# Substitutions in a nanobody designed against an Arthrobacter HPt domain-containing protein

The target was an HPt domain-containing protein from an unclassified Arthrobacter, possibly a single domain of it: MPLVDPVVLQDLEDELGQPDLVTNFAKDYVRLWEQRERRLIASLANQDRAAALDAVISLKVSSTMVGALRLAGLAQALESAVRRGDLGGGFFPELISAHGWATVNELRAQYLQHRG

The starting binder was a nanobody (VHH): QVQLVESGGGLVQAGGSLRLSCAASGRTLSTYAMGWFRQAQGKEREFVATISRSGGSTYYTNSVKGRFTISRDDATNTVYLQMNSLKPEDTAIYYCAATTDSMELIVLLERGYDYWGQGTQVTVSS

Predicted complex (target, then binder):
């Protein structure tokens, strides 16, 4: 099963009628991934609950919209842990990091390769 | 985390003006892009306007361009929607919403927003 569900981005293109908007969204998702990863890790390391919630919610929303549903699910699980006060996050930050890089690679190879 | 409360709704005659306010508490608005959405009776909630975290970028749905203006005042932690030249089709419950994401596509869509106010009714009589 792919990490990125191609139907999600295709449905967005059909809904908006502007494929360039969706292509740019996917490019931005790829470009900003490392920054999102750093933001999340730093907020947990600093035990900053509010920043951690903002970071993980942002990850969940953007991942859902790009079709990275497994990554969105990991973000949801980490969000629940942060709301309970578990700012160590267990193994979720490592899983999110690994799945995020794999997701970015798949987006680049499968969706963006022929779109500029 | 952030709590949003809209005010300024009411009954106005067509051609009139209203200014909606969205007061935020719990966190400063400077970390959020802000949006206004509206829902007419029996319809889906729809995007009206968005303003970036810095206030430098605004976007409007086509039916309100030139008539509505979104603005923010981070010093008073408030977002505004100035509505001029109101029409009966502008009648709706207006909702303020916030997101920590700044990607262009996310701020245009209802599902991109995580925090919502309770809404304020705007009724435009003909």
């Amino acid at each position: 099963m792919p990490l990125v569900d191609p139907v999600v981005l295709q449905d967005l293109e059909d809904e908006l009628g502007q494929p360039d908007l969706v292509t740019n969204f996917a490019k931005d998702y790829v470009r900003l991934w490392e920054q999102r990863e750093r933001r999340l890790i730093a907020s947990l390391a600093n035990q900053d609950r509010a920043a951690a919630l903002d970071a993980v919610i942002s990850l969940k929303v953007s991942s859902t919209m790009v079709g990275a549903l497994r990554l969105a699910g990991l973000a949801q699980a980490l969000e629940s842990a942060v709301r309970r006060g578990d700012l160590g996050g267990g193994f979720f930050p490592e899983l999110i990091s690994a799945h995020g890089w794999a997701t970015v690679n798949e987006l680049r190879a499968q969706y963006l390769q022929h779109r500029g | 985390q952030v709590q949003l409360v809209e005010s300024g709704g009411g009954l106005v005659q067509a051609g009139g003006s209203l200014r909606l306010s969205c007061a935020a508490s719990g966190r400063t608005l400077s970390t959020y892009a802000m949006g206004w959405f509206r829902q007419a009776q029996g319809k889906e909630r729809e995007f009206v306007a968005t303003i970036s975290r810095s206030g430098g970028s605004t976007y409007y749905t086509n039916s309100v361009k030139g008539r509505f203006t979104i603005s923010r005042d981070d010093a008073t932690n408030t977002v505004y929607l100035q509505m001029n030249s109101l029409k009966p089709e502008d009648t709706a419950i207006y909702y303020c919403a916030a997101t920590t994401d700044s990607m262009e596509l996310i701020v245009l869509l209802e599902r991109g927003y995580d925090y919502w106010g309770q809404g304020t009714q705007v009724t435009v009589s003909s």

The site lay on the target's helices and combined hydrophobic residues, including L12, L16, L21, F25 and M65, with charged ones such as E15, R36, R39 and D54. The nanobody met it mainly through CDR3, with help from R27 in CDR1 and Q1 in the framework. Numbering is sequential along each chain and follows no antibody scheme.

All structures and verdicts on binding here were computed, not measured by experiment. Each mutant was made from the running best, initially the starting binder, and compared with it.

## G112N

Binder G112, in CDR3, only grazed target V61 and M65. With asparagine there, the mutant ranked worse. The model could not place it reliably, so the cause was uncertain; the loop may have needed glycine's small size or backbone freedom.

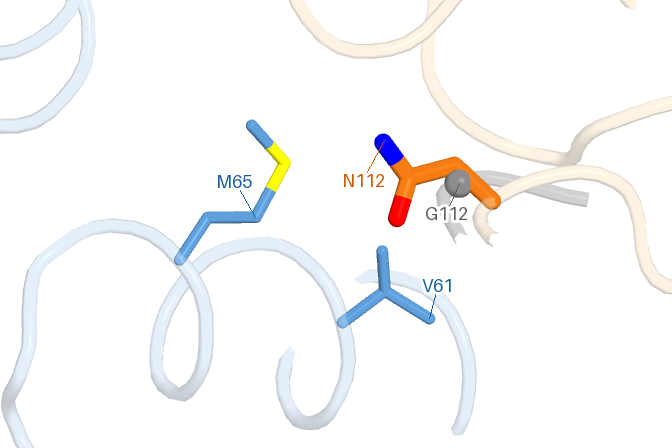
G112N is shown beside target V61 and M65, with the old residue in gray, the new in orange and the target's residues in blue. Throughout, dashed lines are the polar contacts of just the one model drawn; the text counts only contacts that most of the models share.

## G112E and D114E

Glutamate replaced both G112 and another CDR3 residue, D114, which rested against target I57. Predicted binding was far weaker, and no dependable structure emerged. Long acidic side chains may have suited the nonpolar target surface of I57, V61 and M65 poorly, though their effects could not be separated.

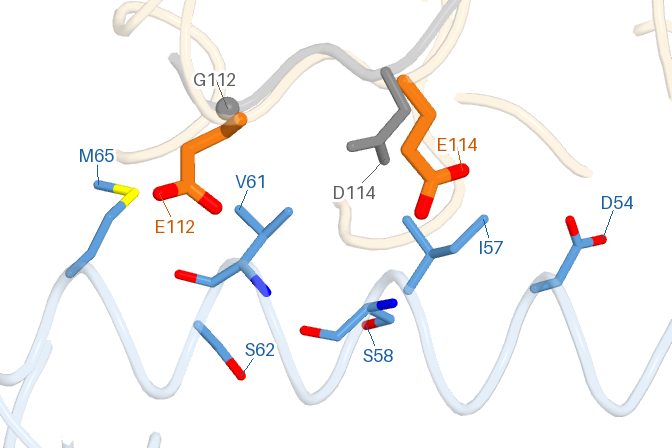
G112E and D114E are overlaid on the earlier pose, near target I57, V61 and M65.

## R27D and I106T

Binder R27 formed a salt bridge with target D54 and a hydrogen bond to the backbone of A50, while I106 in CDR3 lay against target F25, S62 and M65. The calculation strongly disfavored the double substitution and left its placement unresolved. Aspartate could have repelled D54, and the smaller, polar threonine could have covered the hydrophobic surface less well.

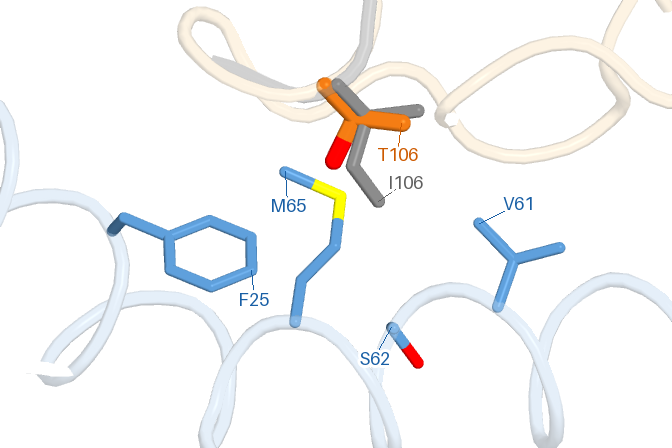
I106T is shown with target F25, V61, S62 and M65.

## T100D and M103P

In CDR3, T100 leaned on target D54, and M103 stretched across target F25, D28, Y29 and L32. By the model, this mutant was much less likely to bind. No reliable complex was obtained, but aspartate would have set one negative charge beside another, and proline would have shortened the side chain while constraining the loop.

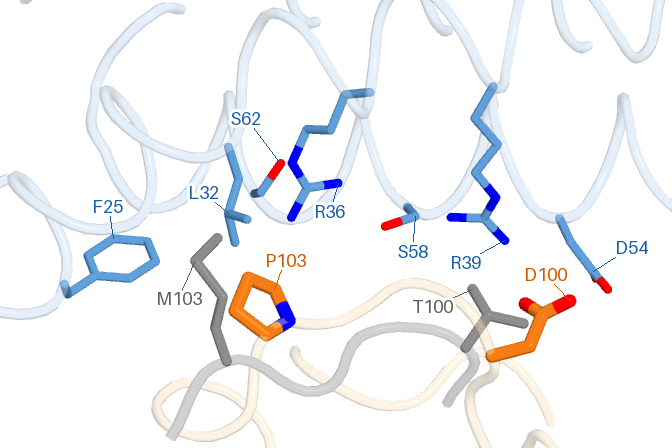
T100D and M103P are superimposed on the earlier pose, among target F25, L32, R36, R39 and D54.

## T100N and G112I

This mutant put asparagine at binder position 100, next to target D54, and isoleucine at 112, near target V61 and M65. It ranked far worse, with no trustworthy binding geometry. A branched side chain may have crowded the space left by glycine, although the asparagine could also have contributed.

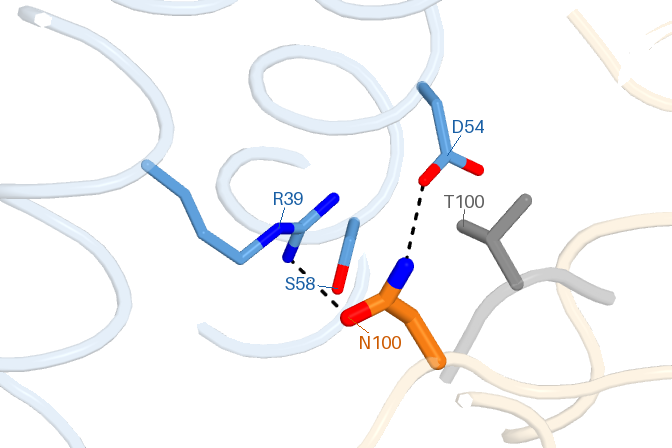
T100N is shown with target R39, D54 and S58.

## D101H

Binder D101, in CDR3, made a salt bridge with target R36 and a hydrogen bond to S58. The modelled interaction became much weaker with histidine, and the complex was no longer well defined. Since nothing else changed, the result suggested that a compact carboxylate able to engage both partners helped anchor the loop.

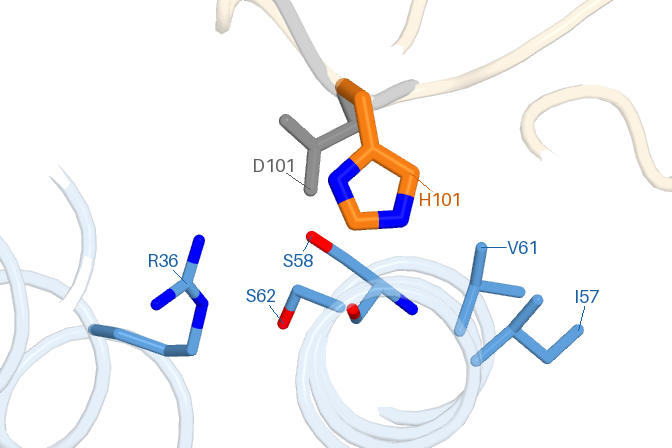
D101H is shown with target R36, S58 and neighboring residues.

## L105F and D114W

Aromatic residues replaced L105 in CDR3, which nestled among target L12, L16, F25 and M65, and D114, which touched target I57. The pair was disfavored by the calculation. F105 nevertheless added target L21 to its contacts, and W114 added S58 and V61. The contacts did not explain the decline; one or both bulky side chains may have fitted awkwardly.

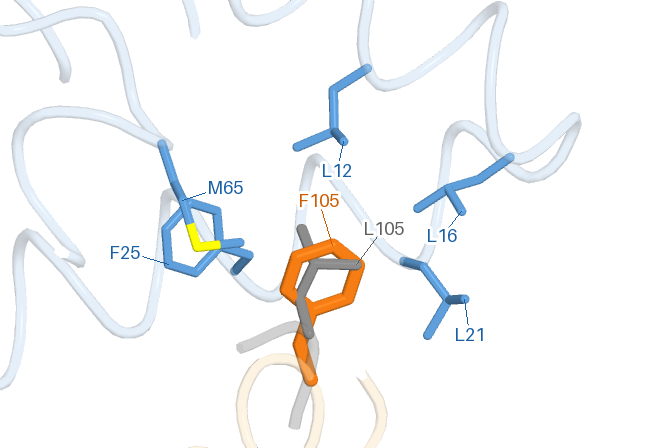
L105F is shown among target L12, L16, L21, F25 and M65.

## T31V and E104L

Binder T31, in CDR1, had no persistent contact with the target, and E104 in CDR3 merely brushed target L21. With valine and leucine in their places, predicted binding was stronger, and the mutant became the running best.

L104 now packed against target L21, while V31 lightly touched target D54. Binder R27 and Y32 also settled against D54, although R27 lost its hydrogen bond to the A50 backbone. Exchanging a charge for a hydrocarbon beside a leucine was a plausible benefit, but neither substitution was tested alone.

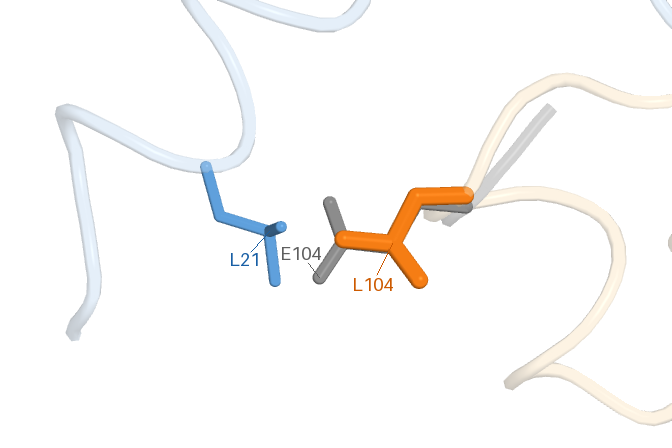
E104L is shown beside target L21.

## G112A and D114E

With V31 and L104 carried forward, alanine replaced G112, near target V61 and M65, and glutamate replaced D114, on target I57. The mutant ranked worse.

A112 packed against target M65, E114 reached I57 and S58, and binder Y115 gained contact with I57. However, binder T100 lost a hydrogen bond to the target D54 backbone, M103 left target Y29, and I106 left target S62. The added bulk seemed to have shifted the loop at the expense of existing contacts.

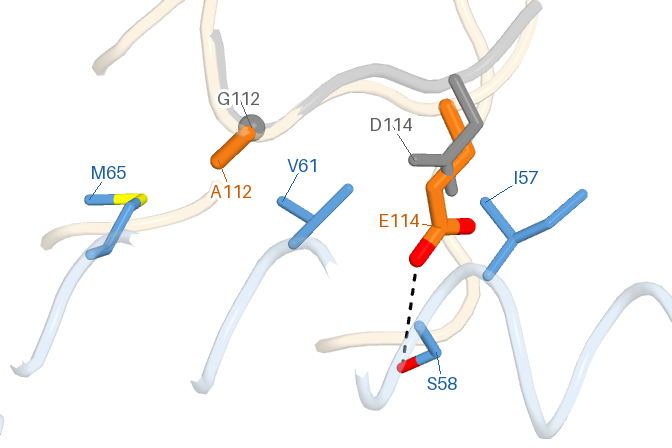
G112A and D114E are shown with target I57, S58, V61 and M65.

## M103P

Proline alone now replaced binder M103, which spanned target F25, D28, Y29 and L32. This mutant was strongly disfavored by the calculation and could not be positioned with confidence. Proline was therefore sufficient for a large predicted loss, probably because it lacked methionine's reach or distorted the backbone.

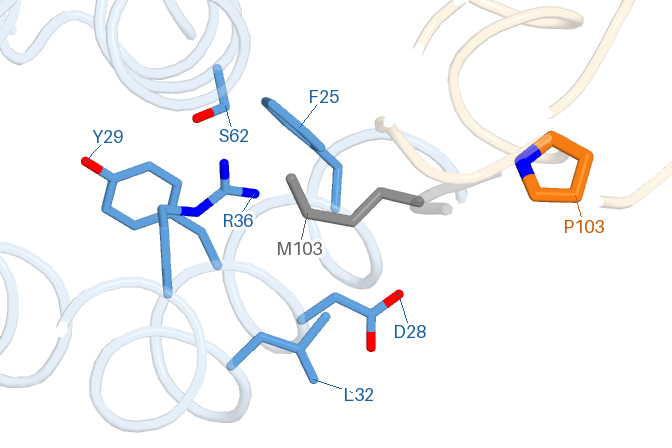
M103P is overlaid on the earlier pose, facing target F25, D28, Y29 and L32.

## G112D and Y115Q

Binder G112, at the edge of target V61 and M65, became aspartate, and Y115 in CDR3, which hydrogen-bonded to target D54, became glutamine. Predicted binding was far weaker, and the geometry remained uncertain. The outcome matched the other replacements of G112, but glutamine might also have failed to reproduce the tyrosine's bond.

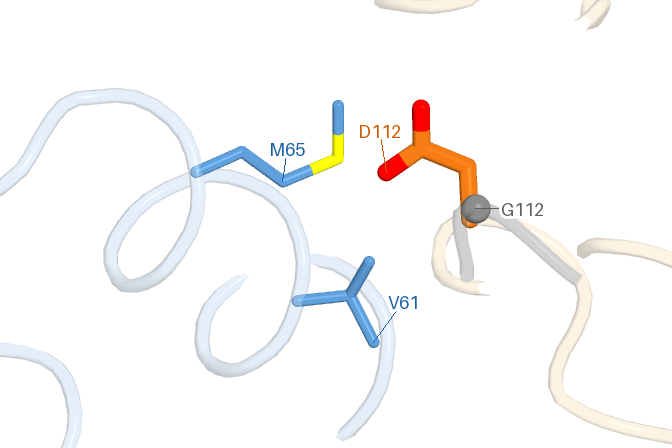
G112D is superimposed on the earlier pose, beside target V61 and M65.

## L104T and L109I

Binder L104 lay against target L21, while L109, also in CDR3, skimmed target L12, L16 and M65. The model judged the double mutant less likely to bind. T104 made only glancing contact with target L21 and D28, I109 packed on target M65, and binder T100 lost its bond to the D54 backbone. Poorer coverage of L21 was a possible cause, though I109 could not be excluded.

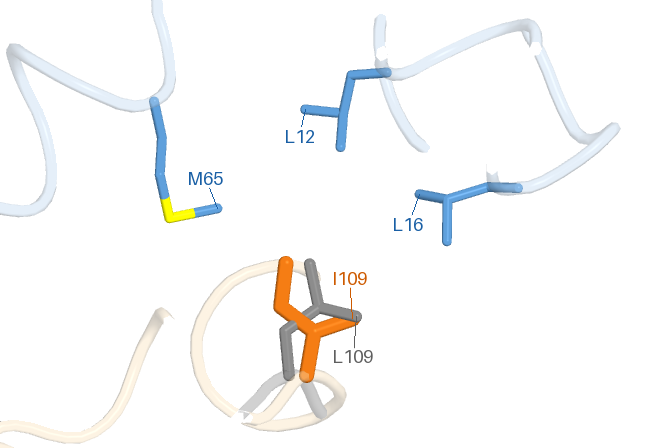
L109I is shown with target L12, L16 and M65.

## T100S and M103P

In the running best, T100 rested on target D54 and hydrogen-bonded to its backbone and to target R39. Serine at this position was combined with proline in place of M103, the residue covering target F25, D28, Y29 and L32. The mutant ranked far worse and gave no reliable arrangement. Because M103P alone had done likewise, little could be learned about serine.

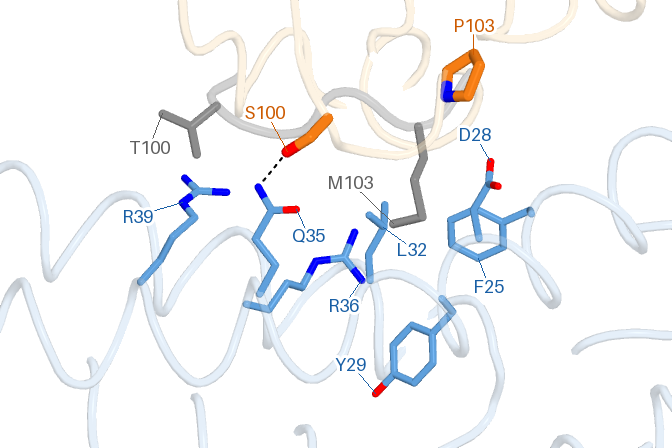
T100S and M103P are shown with target F25, D28, Y29, L32, R36 and R39.

## D114S

Binder D114, whose acidic side chain lay against target I57, was shortened to serine. The calculation favored this substitution, and it joined the running best. S114 only lightly touched target I57 and V61, so extra packing did not account for the gain. Removing a charge from a nonpolar surface without adding bulk may have helped, consistent with the poorer ranking of mutants carrying glutamate or tryptophan here.

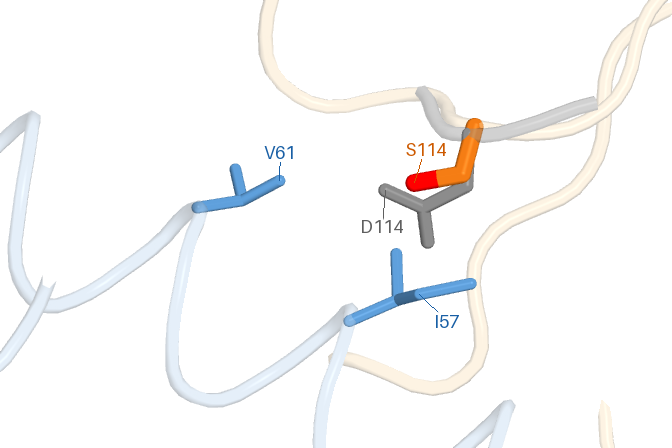
D114S is shown beside target I57 and V61.

## R111E

Binder R111, in CDR3, formed a salt bridge with target E15. When its charge was reversed, the modelled interaction grew much weaker. E111 merely grazed target V61, and binder L105 lost contact with target L16. Turning an attraction into a repulsion probably loosened the neighboring hydrophobic packing as well.

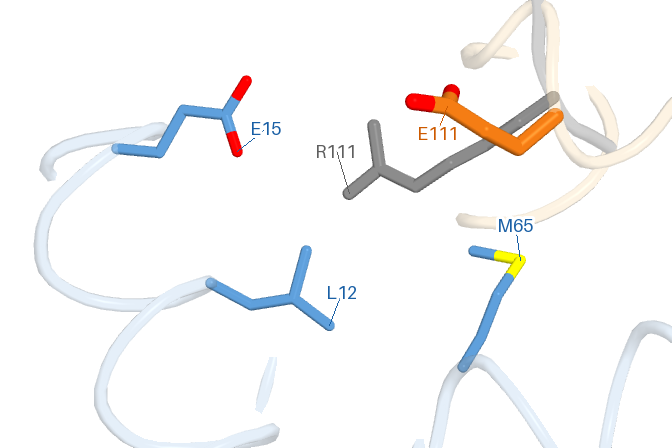
R111E is shown with target L12, E15 and M65.

## V31I and M103E

Isoleucine replaced binder V31, on the fringe of target D54, and glutamate replaced M103, on target F25, D28, Y29 and L32. Predicted binding was essentially unchanged, and the running best was retained.

I31 remained peripheral. E103 kept target F25, D28 and L32, lost Y29, and formed a salt bridge with target R36. Elsewhere, binder R27 no longer packed on target D54, nor L105 on target L12. The new charge pair may have offset these losses, and a long, flexible side chain appeared acceptable at 103 where proline had not been.

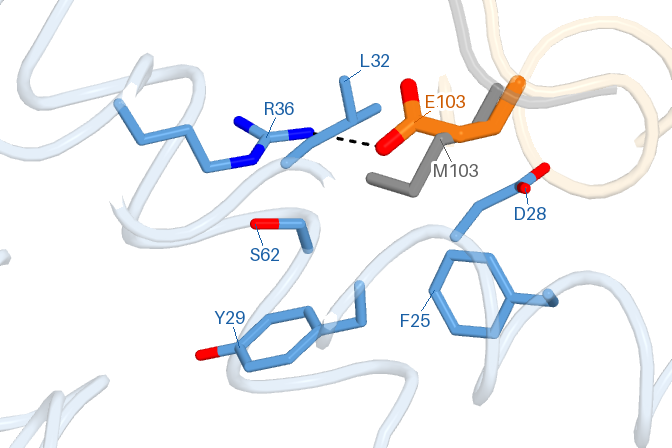
M103E is shown with target F25, D28, Y29, L32 and R36.

## T100Y and L105M

Tyrosine replaced binder T100, which bonded to target R39 and the D54 backbone. Methionine replaced L105, by then in contact with target L12, L16, L21, F25 and M65. The mutant ranked better and became the running best.

Y100 gave up the threonine's hydrogen bonds but spread across target D54, A55 and S58, while M105 exchanged target M65 for V22. The ring's broad face and methionine's flexibility may each have improved the fit, although their contributions were not isolated. The gain came despite binder Q1 leaving target L53 and binder R53, in CDR2, approaching the like-charged target R39.

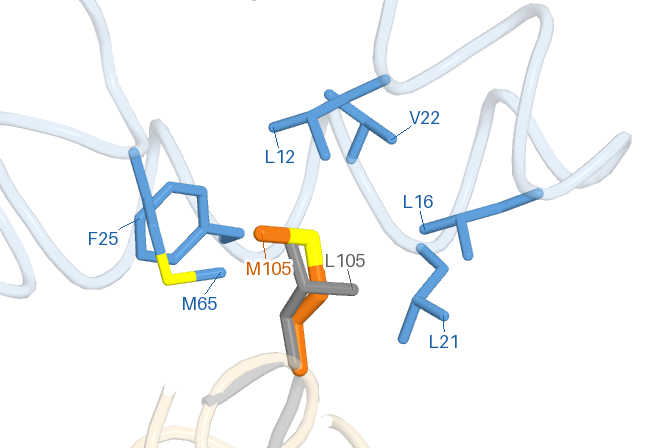
L105M is shown among target L12, L16, L21, V22, F25 and M65.

## Y100F and I106Y

Binder Y100, on target D54, A55 and S58, lost its hydroxyl, while I106, on target F25, S62 and M65, became tyrosine. By the model, binding was much less likely. F100 touched target R39, D54 and S58, Y106 added target V61, and binder M103 lost target Y29. The larger residue at 106 may have displaced the loop, but the contacts did not settle which substitution was responsible.

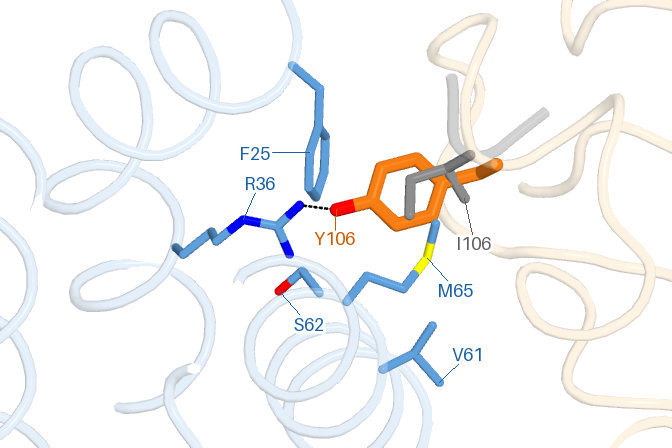
I106Y is shown with target F25, R36, V61, S62 and M65.

## The overall best design and the preferences of the site

The best design carried T31V, T100Y, E104L, L105M and D114S. It ranked far better than the starting binder, and its interface was predicted with confidence.

Its sequence was: QVQLVESGGGLVQAGGSLRLSCAASGRTLSVYAMGWFRQAQGKEREFVATISRSGGSTYYTNSVKGRFTISRDDATNTVYLQMNSLKPEDTAIYYCAATYDSMLMIVLLERGYSYWGQGTQVTVSS

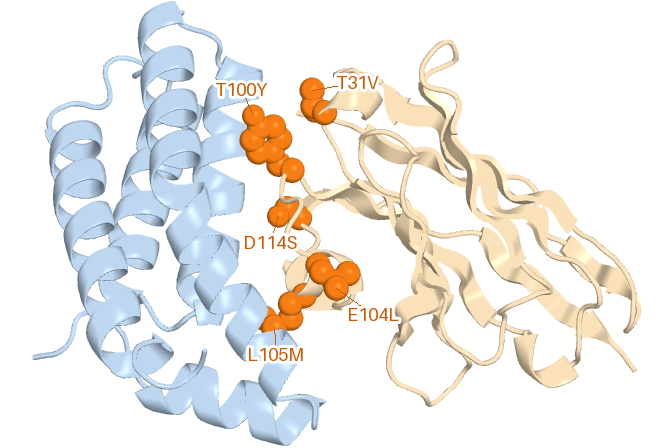
The final complex is shown with the target in pale blue, the binder in pale orange and the side chains that differ from the start as orange spheres.

The predictions favored a hydrophobic stretch of CDR3 at the center of the interface. Binder M103 covered target F25, D28, Y29 and L32; L104 met target L21; M105 lay among target L12, L16, L21, V22 and F25; and I106 rested on target F25, S62 and M65. Nonaromatic, largely nonpolar side chains suited this stretch, although glutamate was tolerated at 103, within reach of target R36.

Around that center, the calculations favored complementary charges, most clearly an acid at binder 101 for target R36 and a base at 111 for target E15. Target D54 was engaged by binder R27, Y32, Y100 and Y115, though their individual importance was not established. Glycine was preferred at binder 112, and a small, neutral residue at 114.

The predictions argued against proline at binder 103, histidine at 101, an acid at 111 and replacement of G112. Less directly, because those substitutions came in pairs, they also disfavored an acid at 27, threonine at 104 or 106, and aromatic bulk at 105, 106 or 114, even where it touched more of the target.